The target is a bacterial protein of the Dabb family, and the site chosen on it poses a mixed chemical problem. Lysines and arginines crowd around a few leucines, with glutamates close by. A binder has to answer the positive charge, cover the greasy patches and avoid setting like charges against each other, all on one surface. Here the binder is an antibody Fv, made of a heavy chain (VH) and a light chain (VL).

Everything below, structures and outcomes alike, is computed from modeled complexes; nothing has been measured.

Target sequence: MALPPESSAAAVGLRVVACAAMIRHIVMWKLKGPTAEDRRAQAEQARQALLGMFGQVPGLTKMEVGIGLTSGEQEADLVLTTTHDSWQALAEYSEHPAHEPAKKLIGQLRTERRVVDYEL

Starting binder, VH then VL: VH: EVQLVESGGGLVQPGGSLRLSCAASGFTLRDDGIHWVRQAPGKGLEWLGEILAKFSLTDYADSVKGRFTISADTSKNTAYLQMNSLRAEDTAVYYCARIDIEGSIGGLVYWGQGTLVTVSS VL: DIQMTQSPSSLSASVGDRVTITCRASQDVDKDLAWYQQKPGKAPKLLIYSASKLASGVPSRFSGSGSGTDFTLTISSLQPEDFATYYCQQDWGGVDTFGQGTKVEIK

Predicted starting complex, target first:
């Protein structure tokens, strides 16, 4: 969890003692399909593979998959947003067997990948 | 049992054309992908391209782009490599290999035995 | 295309030796790297996928490591059947390329 610079001793104490930060994981991809329609069909299959792992990975508490509505050089075709209980939970997610089918499918379809991880 | 059998190799003159087949059994090509890889005599492996039949997607190595075309007939469970404007340096054993899109072991687990193409006058 | 460079191009070794082969990618391929073994007249055989995972039926003396651009295949105790040519292959983004190969010869 990222917090602003220190405001008070009580707030700092609560942050240090009471708070275990959850992690937001966001990944965006561009896909291979030559037309926007092809890329949307690919994105839908990737979306189904991603959603299929929800409930099978410890510490994965939220998952949303979005399909891009616009095309362009700076536009992504697919976005994954997940929430994990900890940095360790995120690391275990990336290596979990339930993750492999989606990773392999998307790896065959993607041309670009961007990721950001941050504390809530 | 998963099997891939290449056929259609042979002797062809420079500038000629040849179509190779990759007959698949033990899995459904529509749900999977096929890669083509060649190996010139005494040389290393060279990836040529792939087809992901499920997505009607093909991709090619720069070295063969514009001359080679990969296609599939999912009703026959067969992939094809159409080679045009052949050159002596295209002489090689041609392999097809299976990729499992839906998520089993990564990498190219199943390979055919290869078919020899010789481009010579 | 992503270029893959293997090192060394060949080596001589004895049964029982530890053998290390490296592979460098021209750009970050994460862990999307495989290793293959090929014997003369045969199709390649998958040894390692996802940089470090053993393929089914592959002896535990084979191991892979690395991520990003630098990868290593290790044979901990070379056996007579391990004299072959080894290839790395990246499959990031579905466009594959192979390294040029490393021939492991009997000393």
């Amino acid at each position: 969890m990222a917090l602003p610079p220190e405001s008070s001793a009580a707030a700092v104490g609560l942050r240090v003692v009471a708070c275990a930060a959850m992690i937001r994981h966001i990944v965006m991809w561009k896909l291979k399909g030559p037309t926007a329609e092809d890329r949307r069909a690919q994105a839908e299959q990737a979306r189904q593979a991603l959603l299929g792992m929800f409930g099978q990975v410890p510490g994965l508490t939220k998952m949303e998959v979005g399909i891009g509505l616009t095309s362009g050089e700076q536009e992504a075709d697919l976005v994954l947003t997940t929430t994990h209980d900890s940095w360790q939970a995120l690391a275990e997610y990336s290596e979990h067997p339930a993750h492999e089918p989606a990773k392999k499918l998307i790896g065959q379809l993607r041309t670009e990948r961007r990721v950001v991880d941050y504390e809530l | 049992e998963v099997q891939l059998v290449e056929s259609g190799g042979g002797l062809v003159q420079p500038g000629g054309s040849l179509r190779l087949s990759c007959a698949a059994s033990g899995f459904t090509l529509r749900d999977d992908g096929i890669h083509w890889v060649r190996q010139a005599p005494g040389k290393g492996l060279e990836w040529l391209g792939e087809i992901l039949a499920k997505f009607s997607l093909t991709d090619y190595a720069d070295s063969v782009k514009g001359r080679f075309t990969i296609s599939a007939d999912t009703s026959k469970n067969t992939a094809y490599l159409q080679m045009n404007s052949l050159r002596a340096e295209d002489t090689a054993v041609y392999y097809c290999a299976r990729i499992d899109i839906e998520g089993s072991i990564g990498g190219l687990v199943y390979w055919g035995q290869g078919t020899l193409v010789t481009v010579s006058s | 295309d992503i270029q893959m460079t293997q090192s060394p191009s060949s080596l001589s070794a004895s049964v029982g030796d530890r053998v290390t082969i490296t592979c460098r990618a021209s750009q970050d391929v994460d862990k999307d790297l495989a290793w293959y073994q090929q014997k003369p007249g045969k199709a390649p055989k998958l040894l390692i996928y996802s940089a470090s995972k053993l393929a089914s039926g592959v002896p535990s003396r084979f191991s892979g490591s690395g991520s990003g651009t630098d990868f290593t295949l290790t044979i901990s105790s070379l056996q007579p059947e391990d004299f072959a040519t080894y290839y790395c292959q990246q499959d990031w983004g579905g466009v594959d390329t192979f390294g040029q190969g490393t021939k492991v010869e009997i000393k």

Residues are numbered sequentially along each chain as shown, so they may differ from standard antibody numbering.

In the starting model, VH Glu50 and Asp59 form salt bridges with the target's Lys32, while VH Phe55 rests on the target's Gln45, Leu105 and Leu109. On the other chain, VL Trp92 lies against the target's Arg110, Thr111 and Glu112. This design is the first reference. A mutant replaces it only when predicted to be better.

## VH F55Y and S104G

Q: Phe55 sits in CDR-H2 against the target's Gln45, Leu105 and Leu109. Ser104, in CDR-H3, only brushes the target's Lys104. What happens when they become Tyr and Gly?

A: The double mutant is predicted to improve binding, and it becomes the reference. The pose shifts. Tyr55 now packs on the target's Leu105 alone, and Gly104 lies near its Pro97 and Glu100. VH Glu50 trades its salt bridge with Lys32 for packing on Gln108. These contacts don't explain the gain, and neither substitution can claim it alone.

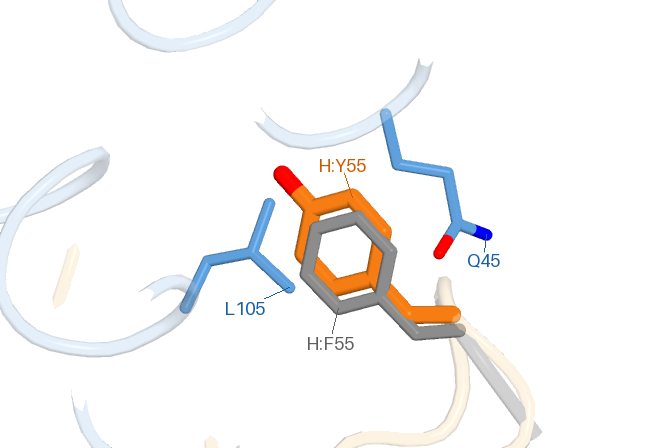
VH F55Y beside the target's Gln45 and Leu105, with the old side chain gray, the new one orange and the target residues blue. Only one of the repeated predictions is pictured each time, with dashes for its possible hydrogen bonds; the text follows the consensus of the predictions, so the two can differ.

## VH L52T and D59L, VL W92D

Q: In the reference, VH Leu52 packs on the target's Gln108 and VH Asp59 pairs with its Lys32. VL Trp92 covers the target's Arg110 and also hydrogen-bonds to it through its own backbone. Can Thr, Leu and Asp take over?

A: This mutant is less likely to bind, by the model, so the reference stays. The binder adopts a different pose, in which Thr52 only grazes the target's Pro101, Leu59 packs on its Lys104 and VL Asp92 gains a salt bridge with its Lys103. That new charge pair probably doesn't repay the loss of tryptophan's broad surface, though three changes came together.

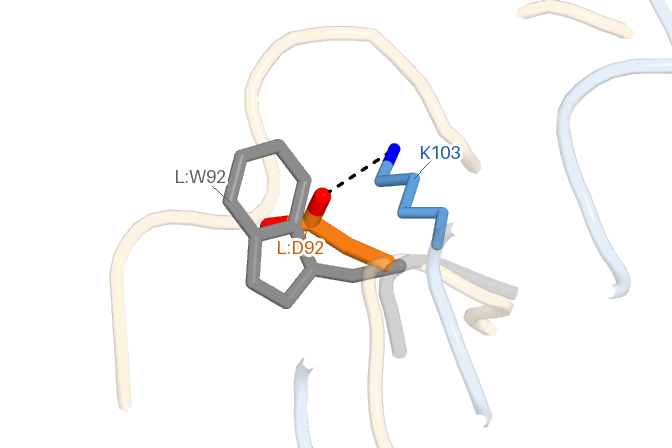
VL W92D near the target's Lys103.

## VH L57F, G104S and I105T

Q: VH Leu57 packs on the target's Leu109. Gly104 and Ile105, in CDR-H3, make only light contact around the target's Glu100. How does the design respond to Phe, Ser and Thr here?

A: Binding is predicted to be greatly impaired, and the reference is kept. The model finds no dependable placement for the mutant, so its new contacts can't be read. One possible reason is that phenylalanine is too bulky for leucine's place, but the three substitutions are not separated.

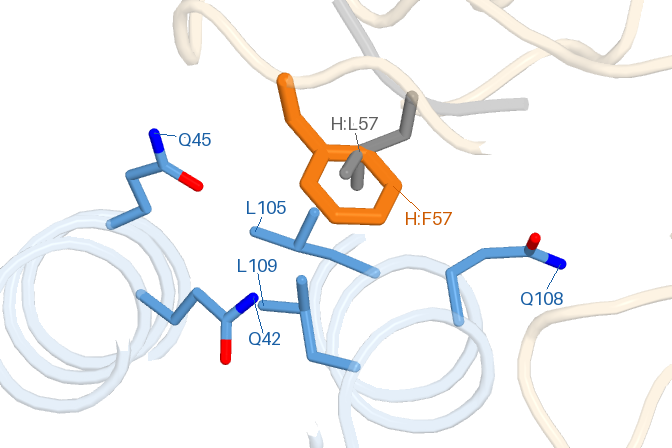
VH L57F with the target's Gln42, Gln45, Leu105, Gln108 and Leu109.

## VH G106Y and VL G93T

Q: Two glycines are replaced, one on each chain. VH Gly106 lies lightly against the target's Glu100, and VL Gly93 lies near its Gly107 and Arg110. Is there room for side chains?

A: The model expects weaker binding, and the reference does not change. The docked arrangement is too uncertain to show what Tyr106 or Thr93 would touch. Added bulk at VL position 93 may be a problem, but this pair can't say which substitution does the harm.

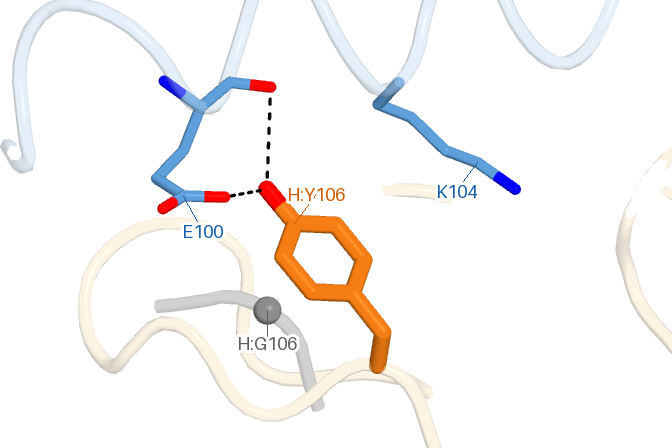
VH G106Y near the target's Glu100 and Lys104.

## VL D91G and W92Y

Q: VL Asp91 forms a salt bridge with the target's Lys104. Its neighbor Trp92 packs on the target's Arg110 and makes a hydrogen bond to it through the binder's backbone. What do Gly and Tyr do in their place?

A: The mutant is predicted to bind far less well, and the reference holds. No trustworthy new contacts emerge. Glycine removes the negative charge facing Lys104, which is a likely cost, while tyrosine offers a smaller aromatic surface than tryptophan. Their shares can't be told apart.

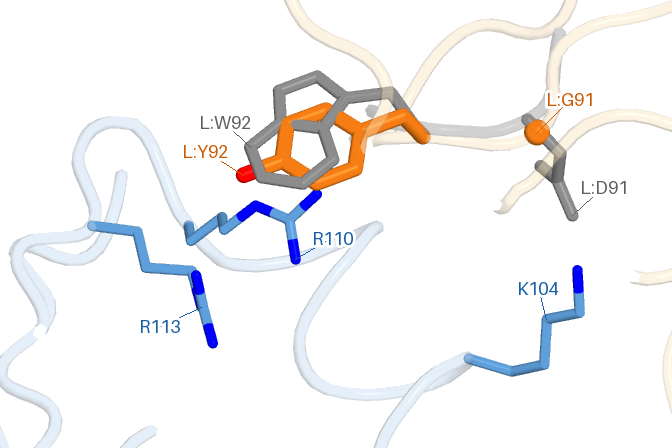
VL D91G and W92Y with the target's Lys104, Arg110 and Arg113.

## VH L52H and G106P, VL S50L

Q: VH Leu52 packs on the target's Gln108, VH Gly106 sits lightly by its Glu100, and VL Ser50 just reaches its Lys103. Do His, Pro and Leu serve better?

A: By the model, this mutant is less likely to bind, and the reference remains in place. The pose is different: His52 packs on the target's Pro101, Pro106 on its Pro97, and VL Leu50 on its Glu95. New contacts therefore form without a predicted benefit. A greasy leucine against a charged glutamate is perhaps a poor match, though the other two changes may matter as much.

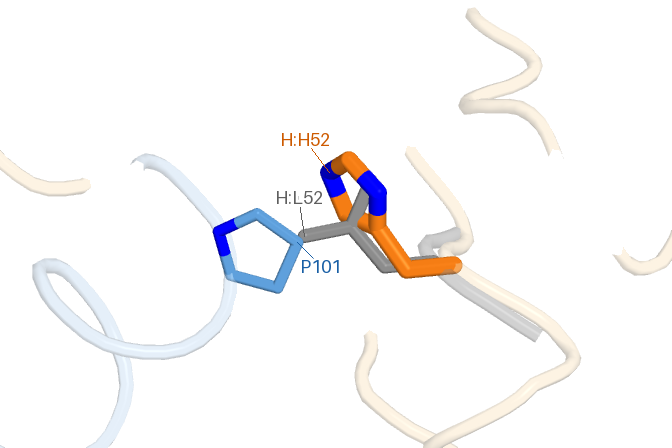
VH L52H near the target's Pro101.

## VH L52I and I99L, VL G93R

Q: Two of these swaps are subtle, exchanging leucine and isoleucine. VH Leu52 packs on the target's Gln108 and VH Ile99 on its Lys104. The third puts arginine at VL Gly93, near the target's Gly107 and Arg110. Does the interface tolerate them?

A: Binding is predicted to fall sharply, so the reference is unchanged. The modeled interface is too unsettled to yield new contacts. Arginine near the target's Arg110 would bring two positive charges together, a plausible cause, but the smaller swaps aren't cleared.

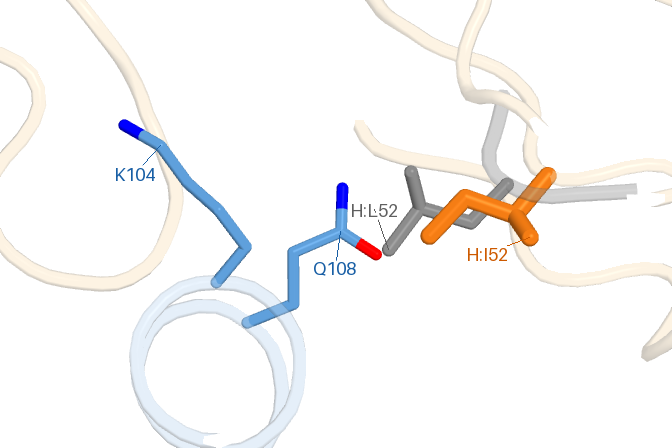
VH L52I with the target's Lys104 and Gln108.

## VH Y55W and L57F

Q: Both residues sit in CDR-H2, with Tyr55 on the target's Leu105 and Leu57 on its Leu109. Would larger aromatic side chains cover these leucines better?

A: The answer is a strongly unfavorable prediction, and the reference carries on. Neither Trp55 nor Phe57 has a reliable modeled position. The extra size probably crowds this part of the site, although the pair doesn't reveal which ring is at fault.

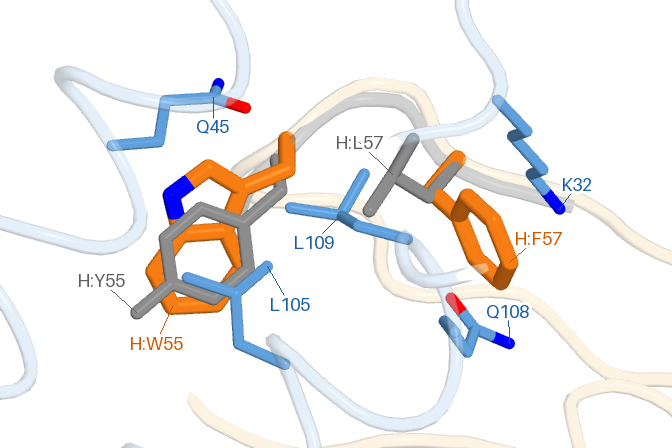
VH Y55W and L57F with the target's Lys32, Gln45, Leu105, Gln108 and Leu109.

## VH Y55I and G106D

Q: Tyr55 again starts on the target's Leu105, and Gly106 lies beside its Glu100. What if the first becomes a purely greasy Ile and the second an acidic Asp?

A: The mutant is much less likely to bind, by the model, and is set aside. Its contacts can't be assigned. Aspartate near the target's Glu100 would place like charges together, which may contribute, but losing the aromatic ring at 55 could matter too.

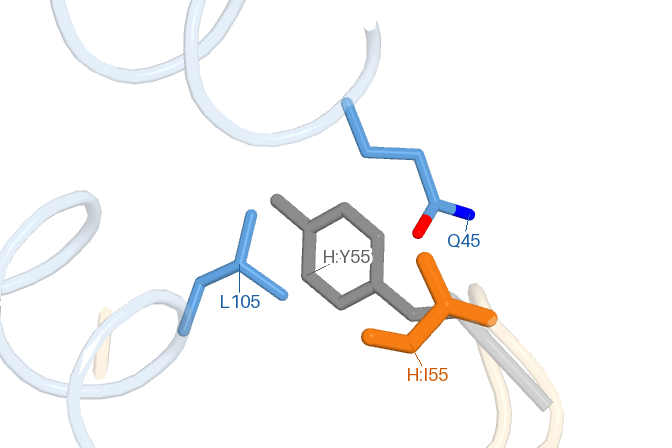
VH Y55I near the target's Gln45 and Leu105.

## VH S56D, E102L and G106Y

Q: Ser56 and Glu102 have no steady contact with the target, while Gly106 only skims its Glu100. G106Y has been tried before, alongside VL G93T. How does it do in this company?

A: This triple mutant is predicted to improve binding and becomes the reference. Tyr106 packs on the target's Glu100, Lys103 and Lys104, and its side chain hydrogen-bonds to Glu100, including that residue's backbone. Leu102 packs on the target's Pro101, while Asp56 still touches nothing steadily. VL Asp32 loses a salt bridge with the target's Lys103, so the gain isn't free. Tyrosine's mix of ring and hydroxyl probably suits this polar spot, but the three changes share the credit.

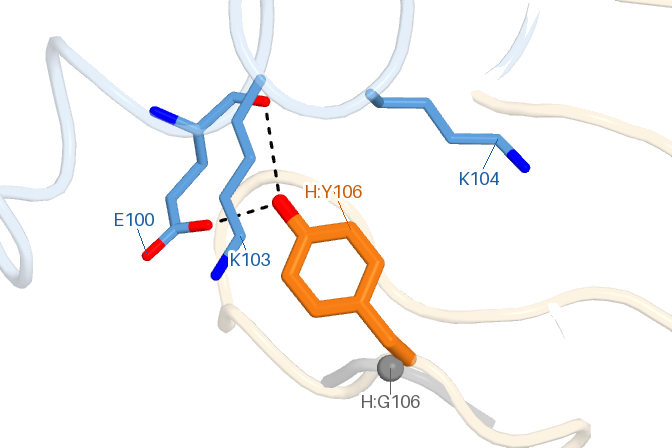
VH G106Y with the target's Glu100, Lys103 and Lys104.

## VL D91I and G93T

Q: In the new reference, VL Asp91 no longer has a steady target contact. VL Gly93 lies near the target's Gly107, Gln108 and Arg110. Are these positions now free to change?

A: The model predicts impaired binding, and the reference stands. Ile91 makes no steady contact, Thr93 stays only near the target's Arg110, and VH Leu52 loses its packing on Gln108. These small differences don't clearly explain the result.

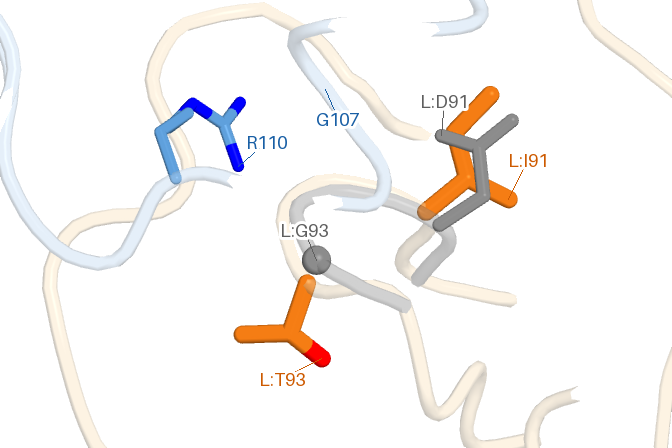
VL D91I and G93T near the target's Gly107 and Arg110.

## VH Y55I and VL D32L

Q: VH Tyr55 now packs on the target's Gln45 and Leu105, and VL Asp32 forms a salt bridge with its Arg110. Can two greasy residues replace them?

A: Binding is predicted to suffer badly, and the reference is retained. No new contacts can be read with any assurance. Leucine cannot answer the charge on Arg110, a likely loss, but Y55I changes at the same time.

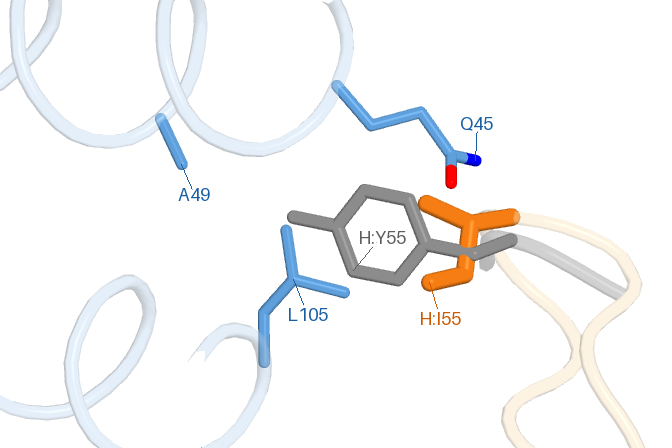
VH Y55I with the target's Gln45, Ala49 and Leu105.

## VH I99D and I101F

Q: Both isoleucines belong to CDR-H3. Ile99 packs on the target's Lys104, and Ile101 on its Glu100, Pro101 and Lys104. What do an acid and an aromatic ring do here?

A: The double mutant is more likely to bind, by the model, and takes over as the reference. Asp99 forms a salt bridge with the target's Lys104, and Phe101 packs on the same lysine. Elsewhere, VH Leu52 adds packing on Leu105 and VL Trp92 on Glu112. Putting a negative charge opposite Lys104 is a sensible explanation, though Phe101 may share in the gain.

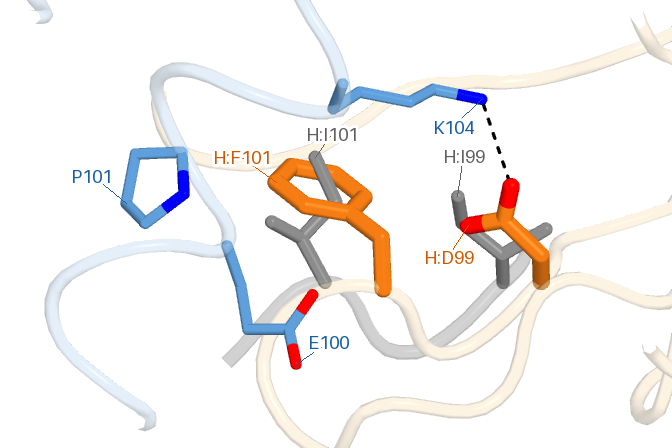
VH I99D and I101F with the target's Glu100, Pro101 and Lys104.

## VH E50D and VL G94D

Q: VH Glu50 now forms a salt bridge with the target's Lys104 and packs on its Gln108. VL Gly94 lies near the target's Gly107 and Gln108. Will Asp do at both positions?

A: A large loss is predicted, so the reference is kept. The model gives no clear view of either aspartate's surroundings. At position 50 the charge is the same but the side chain is shorter, so it may reach the target less well; the part played by G94D is unknown.

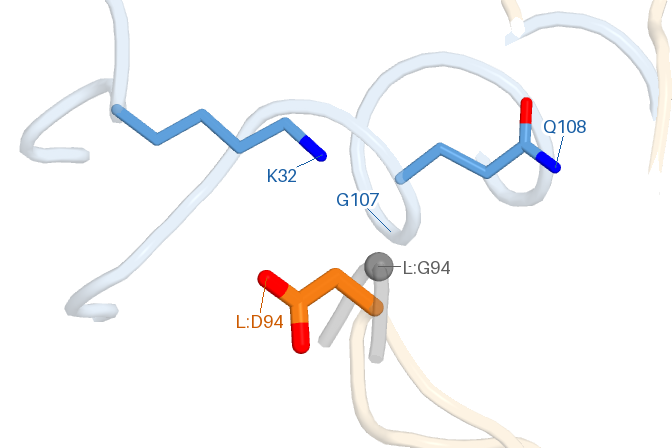
VL G94D near the target's Lys32, Gly107 and Gln108.

## VH L52F, D59E and D99E

Q: Leu52 packs on the target's Lys104, Leu105 and Gln108. Asp59 pairs with the target's Lys32, and Asp99 with its Lys104. Can these side chains grow while the acids keep their charge?

A: By the model, binding is far weaker, and the reference survives. The new contacts remain unresolved. Since both acids keep their negative charge, size is the likelier trouble, but which of the three enlargements matters most stays open.

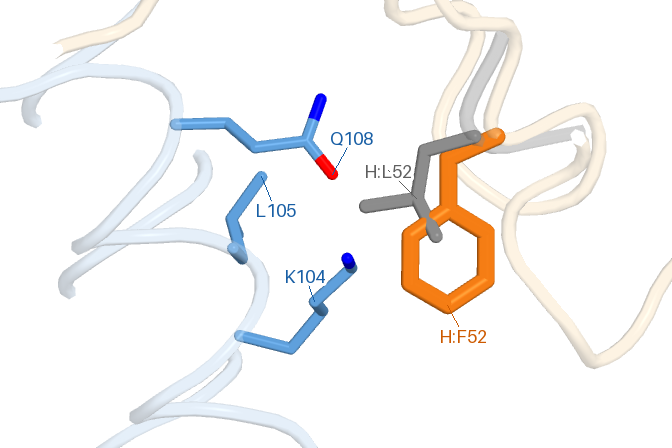
VH L52F with the target's Lys104, Leu105 and Gln108.

## VH E50D and D99K

Q: Glu50 and Asp99 both form salt bridges with the target's Lys104. What follows if the first is shortened and the second has its charge reversed?

A: The mutant is predicted to be much poorer at binding, and the reference is not replaced. Once more, no firm new contacts can be described. Lysine at 99 would set a positive charge against the target's Lys104, a probable source of repulsion, with E50D a possible accomplice.

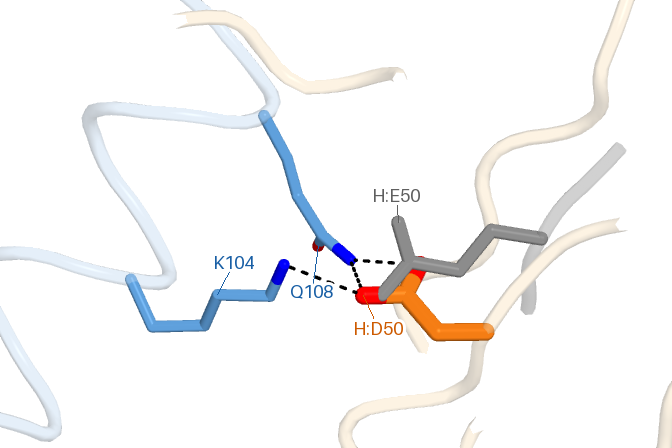
VH E50D with the target's Lys104 and Gln108.

## The design that stands

The best design overall is the reference set by I99D and I101F. It also carries F55Y, S104G, S56D, E102L and G106Y, all in VH, and is predicted to bind far better than the starting design.

Final binder, VH then VL: VH: EVQLVESGGGLVQPGGSLRLSCAASGFTLRDDGIHWVRQAPGKGLEWLGEILAKYDLTDYADSVKGRFTISADTSKNTAYLQMNSLRAEDTAVYYCARDDFLGGIYGLVYWGQGTLVTVSS VL: DIQMTQSPSSLSASVGDRVTITCRASQDVDKDLAWYQQKPGKAPKLLIYSASKLASGVPSRFSGSGSGTDFTLTISSLQPEDFATYYCQQDWGGVDTFGQGTKVEIK

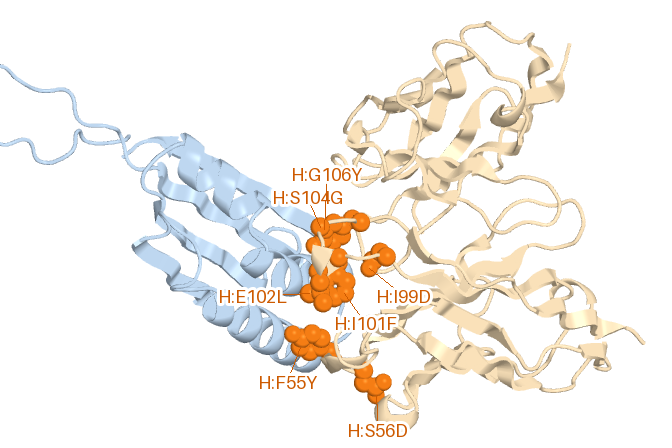
The whole final complex, with the target pale blue, the binder pale orange and the side chains that differ from the start shown as orange spheres.

## What this target wants from a binder

The predictions favor acids facing the target's lysines. In the final model, VH Glu50 and Asp99 pair with Lys104, and Asp59 with Lys32. Length seems to matter as well as charge: every mutant with E50D, D59E or D99E does much worse, though always in combination. VL Asp32 plays a similar role opposite the target's Arg110.

Around the target's Leu105 and Leu109, they favor Leu52, Tyr55 and Leu57 in VH. No tested replacement for these three helps, whether larger, smaller or more polar, but none was tried alone.

Near the target's Glu100 and Pro101, VH Tyr106 and Leu102 look useful. Tyr106 appears in one losing mutant, beside VL G93T, so its benefit may depend on its partners. VL Trp92 is best kept as a broad aromatic over the target's Arg110, and VL Gly93 is best left small.

What to avoid, cautiously, is positive charge facing the target's Lys104 or Arg110, negative charge beside its Glu100, and extra bulk where leucine or glycine already fits. Most of these lessons come from combined substitutions, so they are leads to test one at a time.